# Fitting a nanobody to the RCK domain of TrkA

A helix-borne glutamate sits where two kinds of surface meet: a polar loop region on one side, and a greasy stretch of methionines and leucines on the other. This site belongs to our target, the N-terminal RCK domain of the potassium uptake protein TrkA from Halomonas elongata.

Target sequence: FRRVVIVGGGNIGERLAEHLEHSHQVKIVEHNLERCTQLSERLDRTVVLHGSATSKRLLEEENIEDCDIFCALTNDDEVNIMSSMLAKRMGAKKVLTLINNAAYVDLVQGGEIDIAI

Starting nanobody: EVQLVESGGGLVQPGGSLRLSCAASGFTFDLYWMSWVRQAPGKGLEWVATIESDDGDKDYVDSVKGRFTISRDNAKKSLYLQMNSLRAEDTAVYYCARVLGLLFLILYRGQGTLVTVSS

A model of the two together, with the target as the first chain:
Amino acid sequence: FRRVVIVGGGNIGERLAEHLEHSHQVKIVEHNLERCTQLSERLDRTVVLHGSATSKRLLEEENIEDCDIFCALTNDDEVNIMSSMLAKRMGAKKVLTLINNAAYVDLVQGGEIDIAI
Amino acid sequence: EVQLVESGGGLVQPGGSLRLSCAASGFTFDLYWMSWVRQAPGKGLEWVATIESDDGDKDYVDSVKGRFTISRDNAKKSLYLQMNSLRAEDTAVYYCARVLGLLFLILYRGQGTLVTVSS
Repeated sequence: FRRVVIVGGGNIGERLAEHLEHSHQVKIVEHNLERCTQLSERLDRTVVLHGSATSKRLLEEENIEDCDIFCALTNDDEVNIMSSMLAKRMGAKKVLTLINNAAYVDLVQGGEIDIAI
Repeated sequence: EVQLVESGGGLVQPGGSLRLSCAASGFTFDLYWMSWVRQAPGKGLEWVATIESDDGDKDYVDSVKGRFTISRDNAKKSLYLQMNSLRAEDTAVYYCARVLGLLFLILYRGQGTLVTVSS
């Protein structure tokens, strides 16, 4: 698996991109423009995209159907769940989803996505 | 705090038109799919329409297809419902809702705006 898309440029997303960007083709989707600028300055080879990961248009433009691993790692469980379900339906091969609120885990259990807590 | 404030309801004759608006605040509006839902007198909630987080794909309940148009303006943090060719069965309180759309879950909704279609 070579192509990785990360949703969320927070600490978890940035750290994962740092570990992967020299061995994988890494993209981060971040909605906050100021954070995008910081990430671009701190990361070496990671492509930083300003936009919403719940937008089908953005995901289509980024060819999510060719994505090997999609990681939804924002601090917003709703965004993580929605972007992950969209990515899986568009053809992403493996989807990992951070869910902080355990109540949401029951809602998505047994679905198309793998859950990380 | 998440706030959703609907407006634009009123009394209209069959065949008439109304445009509903929803002002959103307290969250990053353009990250969320939004819906209109309605509740007719003495009935449960009925889903009407959903729009994705940008002004892209839209989906509607069959009974309003071709008559209603959902739209949004992310710069104004506003959701809209253009209702044309109104019928008596469209009489309801209409709510703006923030949804987890692929799971069909309403997470937040406003206080609603009443639409009455009557001669």

Each chain is numbered sequentially, without an antibody numbering scheme. All structures and outcomes here are computed, not measured. A script picks the substitutions, and each step is built on and compared with the running best.

## CDR2 and the hydrophobic patch

Step 1. What does E52F/S53D do in CDR2?

Prediction: It is expected to reduce affinity sharply, and is dropped. Binder E52 rests against target K56, while S53 hydrogen-bonds to target T54. The variant cannot be placed reliably, and neither substitution can be blamed alone.

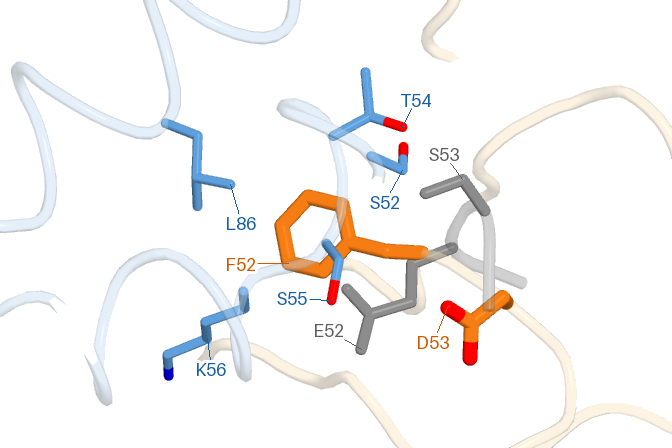
E52F/S53D near target T54 and K56, with old side chains gray, new ones orange and target residues blue. The close-ups each come from a single predicted structure, whose polar contacts are dashed; only those that persist from model to model count as bonds in the text.

Step 2. How does W33L/G101I fare?

Prediction: This is a far poorer predicted binder. In CDR1, W33 bonds to the target's T54 backbone and lies against its K56, M82 and L86; in CDR3, G101 grazes target M82. Leucine cannot make tryptophan's side-chain hydrogen bond, but with paired changes and no dependable pose, the cause stays open.

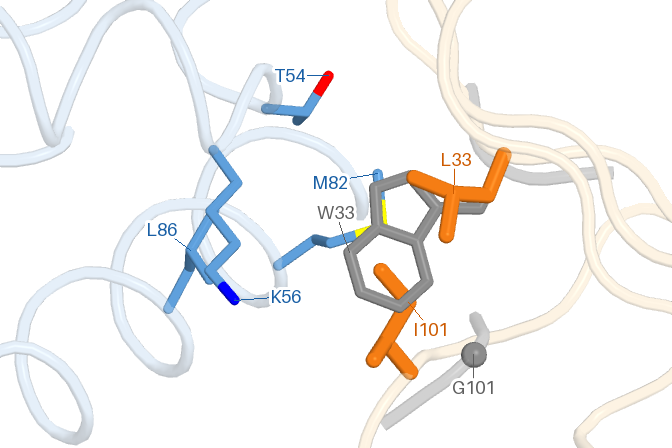
W33L/G101I with target T54, K56, M82 and L86.

Step 3. What about L102I in CDR3?

Prediction: Expected affinity falls steeply, so leucine stays. L102 nestles among target M82, M85, L86 and R89. Isoleucine branches closer to the backbone and may fit badly there, though its placement is too uncertain to tell.

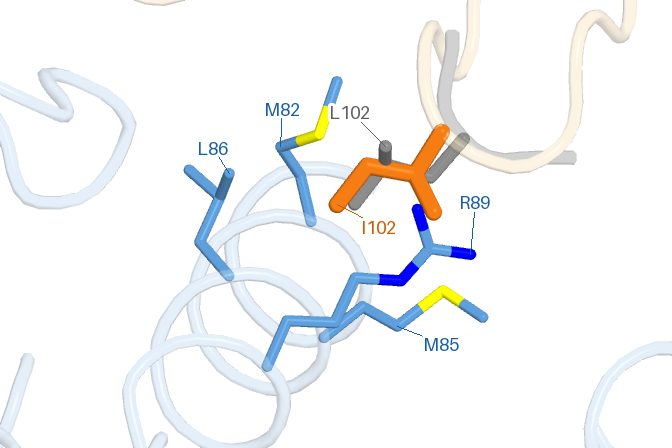
L102I with target M82, M85, L86 and R89.

Step 4. What follows from E52D?

Prediction: It is expected to enhance affinity and becomes the running best. Glutamate leans on target K56, whereas aspartate only brushes target T54 and K56. The contacts do not explain the gain; perhaps a shorter acid fits more easily beside the lysine.

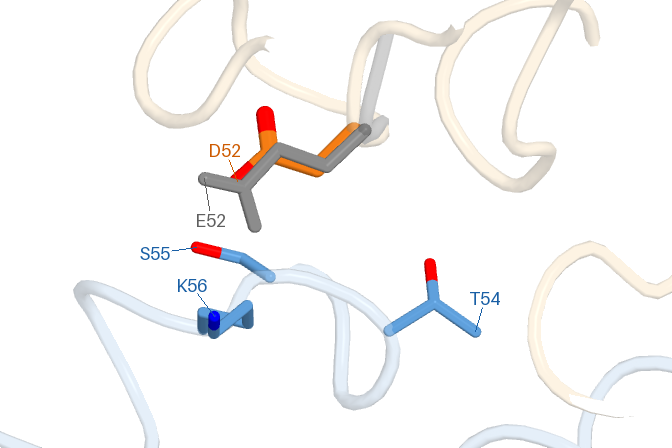
E52D beside target T54, S55 and K56.

## The charged residues

Step 5. Does Y108D in CDR3 change anything?

Prediction: Predicted affinity holds level, and tyrosine stays. Its faint contact with target E78 disappears, as does binder R98's salt bridge to that glutamate. New contacts, including binder T28 against target H31, may compensate.

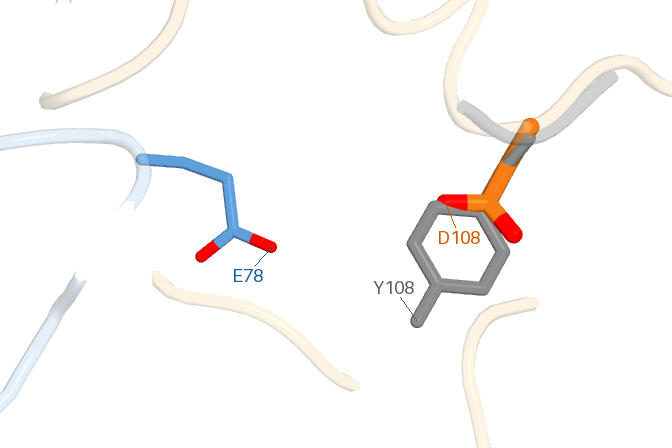
Y108D and target E78.

Step 6. How does D52E/F104P compare?

Prediction: The pair makes a poorer predicted binder and is set aside. E52 gains a salt bridge to target K56, but binder S53 loses contacts with target T54 and S55. That echoes step 4, although proline could also disturb CDR3, even with binder position 104 making no lasting target contact.

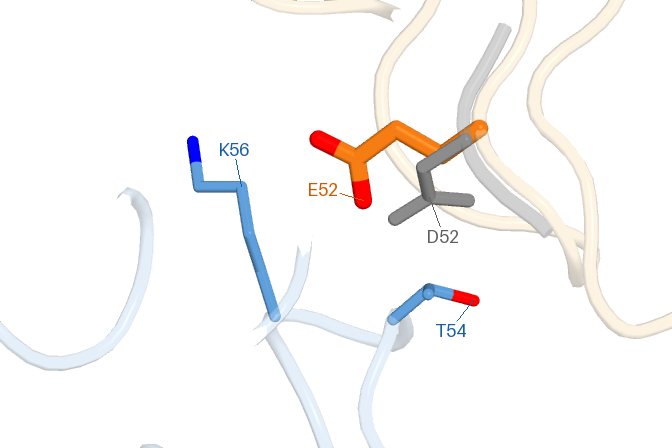
D52E/F104P with target T54 and K56.

Step 7. What comes of Y32R/G56S?

Prediction: This better predicted binder becomes the running best. In CDR1, Y32 hydrogen-bonds to target D76 and touches target E78 and V79; arginine instead forms salt bridges with both acids. In CDR2, S56 reaches target R57 and bonds to its backbone, where glycine had no stable contact. Either or both could supply the gain.

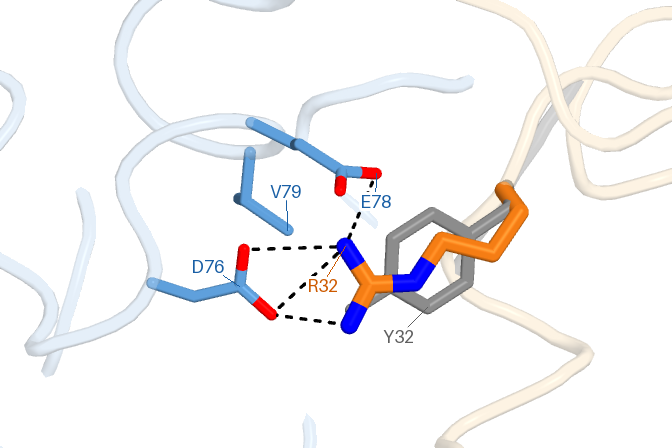
Y32R with target D76, E78 and V79.

Step 8. And L105R in CDR3?

Prediction: It is expected to enhance affinity slightly, and is carried forward. Arginine's long stem can stand in for leucine, and the contact with target L107 survives. Binder L103 now meets that residue too, which may help.

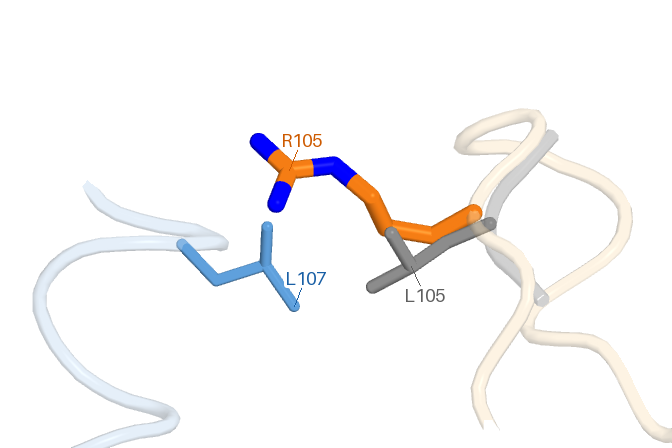
L105R beside target L107.

## Around the target's histidine and polar loop

Step 9. What does L31N do in CDR1?

Prediction: Expected affinity is essentially unchanged, so leucine remains. Asparagine gives up contact with target H31 and S52, but keeps target V79 and the bond to target T54. That bond uses the binder's backbone, which may explain the tolerance.

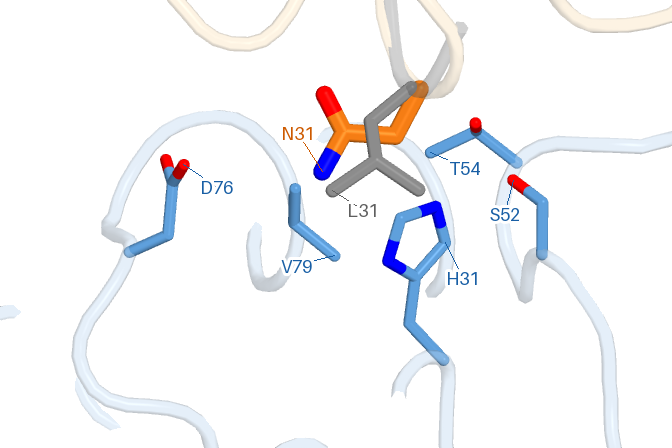
L31N with target H31, S52, T54 and V79.

Step 10. How does L103I fare in CDR3?

Prediction: It is a comparable predicted binder and is not adopted. Leucine touches target M85 and L107, isoleucine only the methionine. Gains and losses elsewhere appear to cancel.

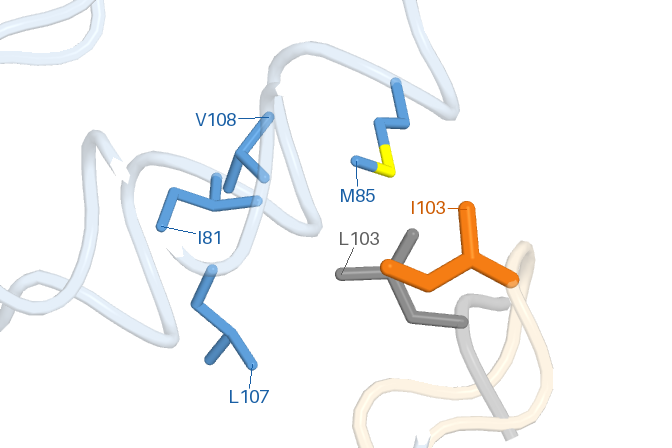
L103I near target M85 and L107.

Step 11. What about the combination L31I/L103I?

Prediction: The pair is expected to reduce affinity and is discarded. I31 loses target S52, I103 has no consistent partner, and binder L102 slips off target M82 and M85. Since L103I alone is neutral, the cost probably comes from L31I or the pairing.

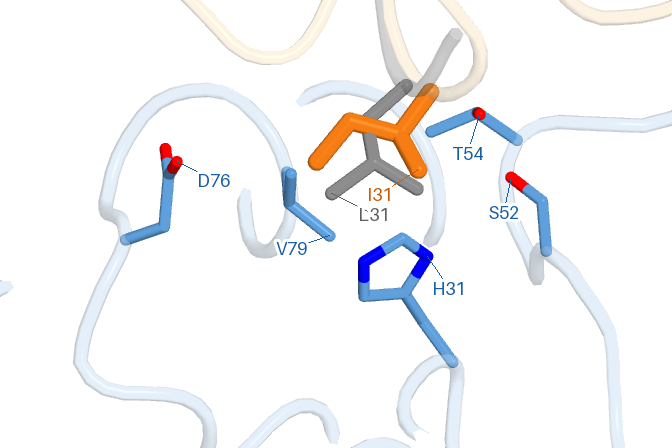
L31I with target H31, S52, T54 and V79.

Step 12. Where does L31Q/D57Q lead?

Prediction: Modelled affinity hardly moves, and the running best stands. Q31 loses target S52 but hydrogen-bonds to target H31. In CDR2, Q57 trades a salt bridge with target K56 for a hydrogen bond, so that lysine still has a polar partner.

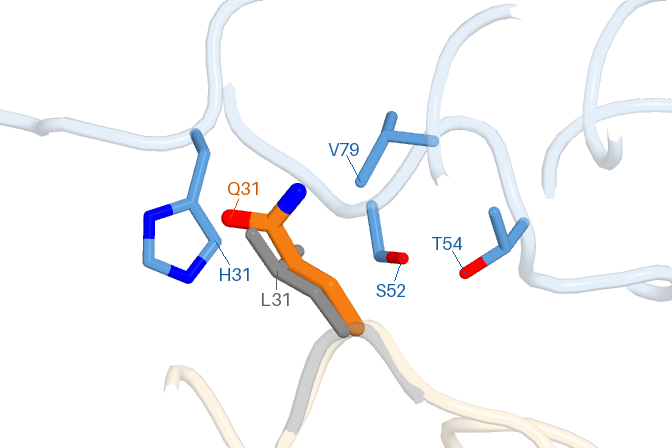
L31Q with target H31, S52, T54 and V79.

Step 13. What is the effect of D52H?

Prediction: A large drop in affinity is expected, so aspartate stays. Histidine lies against target K56 but lacks the bond D52 has made to its backbone since step 7. Binder S53 and S56 also lose bonds to the target backbone, suggesting that the ring unsettles CDR2.

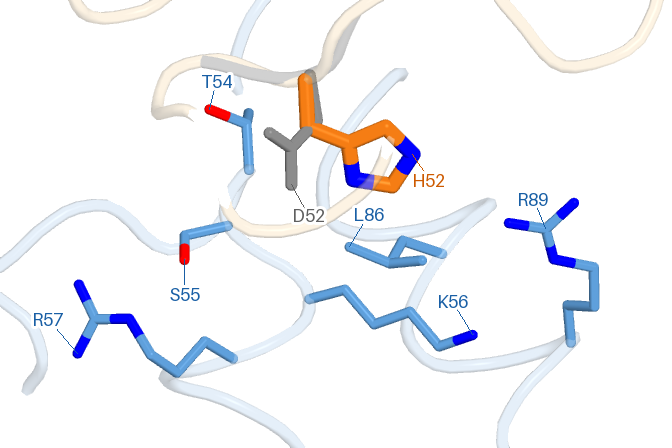
D52H with target T54, S55, K56 and R57.

## The helical face and the CDR2 edge

Step 14. What happens with L100V/L103S in CDR3?

Prediction: The result is a better predicted binder and the new running best. L100 contacts target E78, M82 and Y104, while valine meets target E78 and I81. S103 lets go of target M85 and L107. The contacts offer no clear explanation, though smaller side chains may ease crowding.

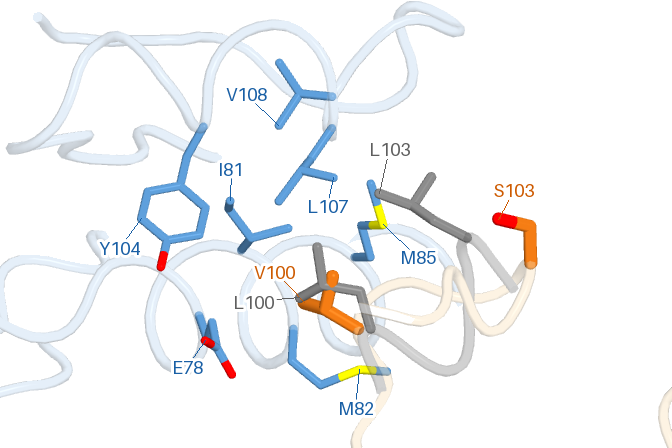
L100V/L103S with target E78, I81, M82, M85, Y104 and L107.

Step 15. How does CDR2 respond to D54L?

Prediction: The substitution is expected to reduce affinity and is not kept. D54 hydrogen-bonds to target S55 and pairs with the charge of target R57. Leucine can do neither and simply rests on the serine.

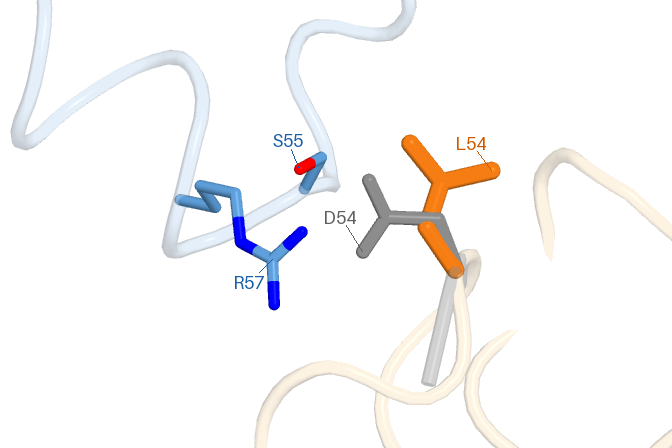
D54L beside target S55 and R57.

Step 16. And D54Q?

Prediction: Predicted affinity is about the same, and D54 remains. Glutamine also loses both polar interactions, but touches target S52 and S55, while binder S56 gains a bond to the latter. Polarity may matter more here than charge.

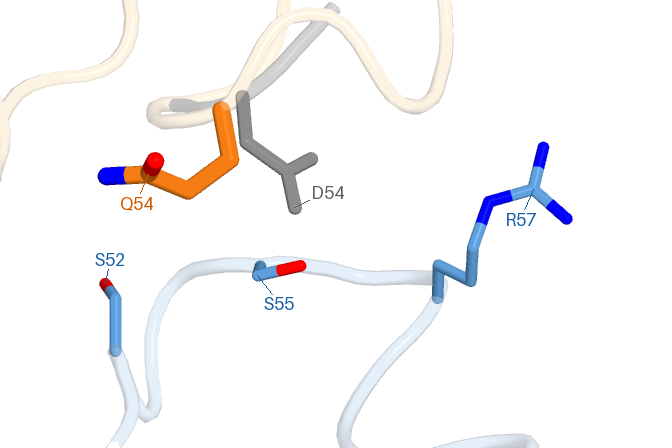
D54Q with target S52, S55 and R57.

Step 17. What does S56D/V100W bring?

Prediction: It gives a much poorer predicted binder and is dropped. D56 forms a salt bridge with target R57 in place of serine's bond to the backbone, and W100 extends to target Y104 and L107. Meanwhile, binder D52 loses its bond to target K56, and R105 leaves target L107. Added bulk or charge may displace these neighbours.

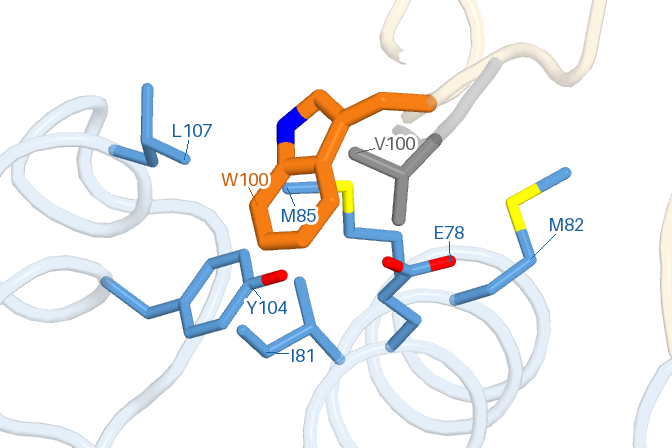
V100W with target E78, I81, Y104 and L107.

Step 18. What does the reversal R105L do?

Prediction: It is expected to reduce affinity greatly, so arginine stays. By now R105 has a salt bridge to target D106, and leucine keeps only the contact with target L107. That bridge, absent in step 8, may be why arginine matters more here.

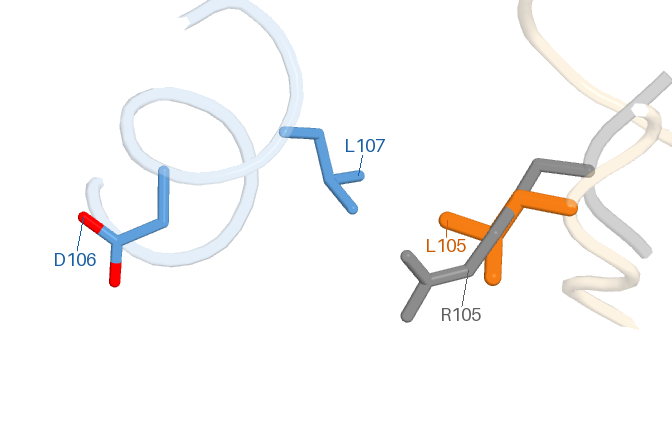
R105L beside target D106 and L107.

## The whole interface

The overall best carries Y32R/E52D/G56S/L100V/L103S/L105R. It is a far better predicted binder than the start, with a confidently modelled interface.

Final sequence: EVQLVESGGGLVQPGGSLRLSCAASGFTFDLRWMSWVRQAPGKGLEWVATIDSDDSDKDYVDSVKGRFTISRDNAKKSLYLQMNSLRAEDTAVYYCARVVGLSFRILYRGQGTLVTVSS

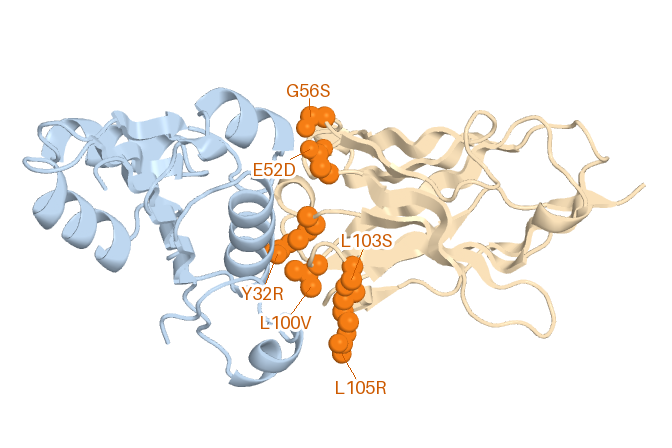
The final complex, with the target pale blue, the binder pale orange and side chains that differ from the start as orange spheres.

The predictions favor arginines facing the target's acids: binder R32 at target D76 and E78, R98 at target E78, and R105 at target D106. Only R105 is tested in isolation.

Along target T54 to R57, they favor small polar side chains, supplied by binder D52, S53, D54 and S56. Aspartate is the best residue tried at binder position 52, while position 54 accepts glutamine but suffers with leucine. Binder position 31, nearby, tolerates an amide.

Over the hydrophobic patch around target M82, the favored design keeps binder W33 and L102, alongside the compact pair V100 and S103. The predictions argue against isoleucine at binder position 102, a ring at 52 and a return to leucine at 105. They also disfavor S56D/V100W, a reminder that new contacts at the substituted positions need not raise expected affinity.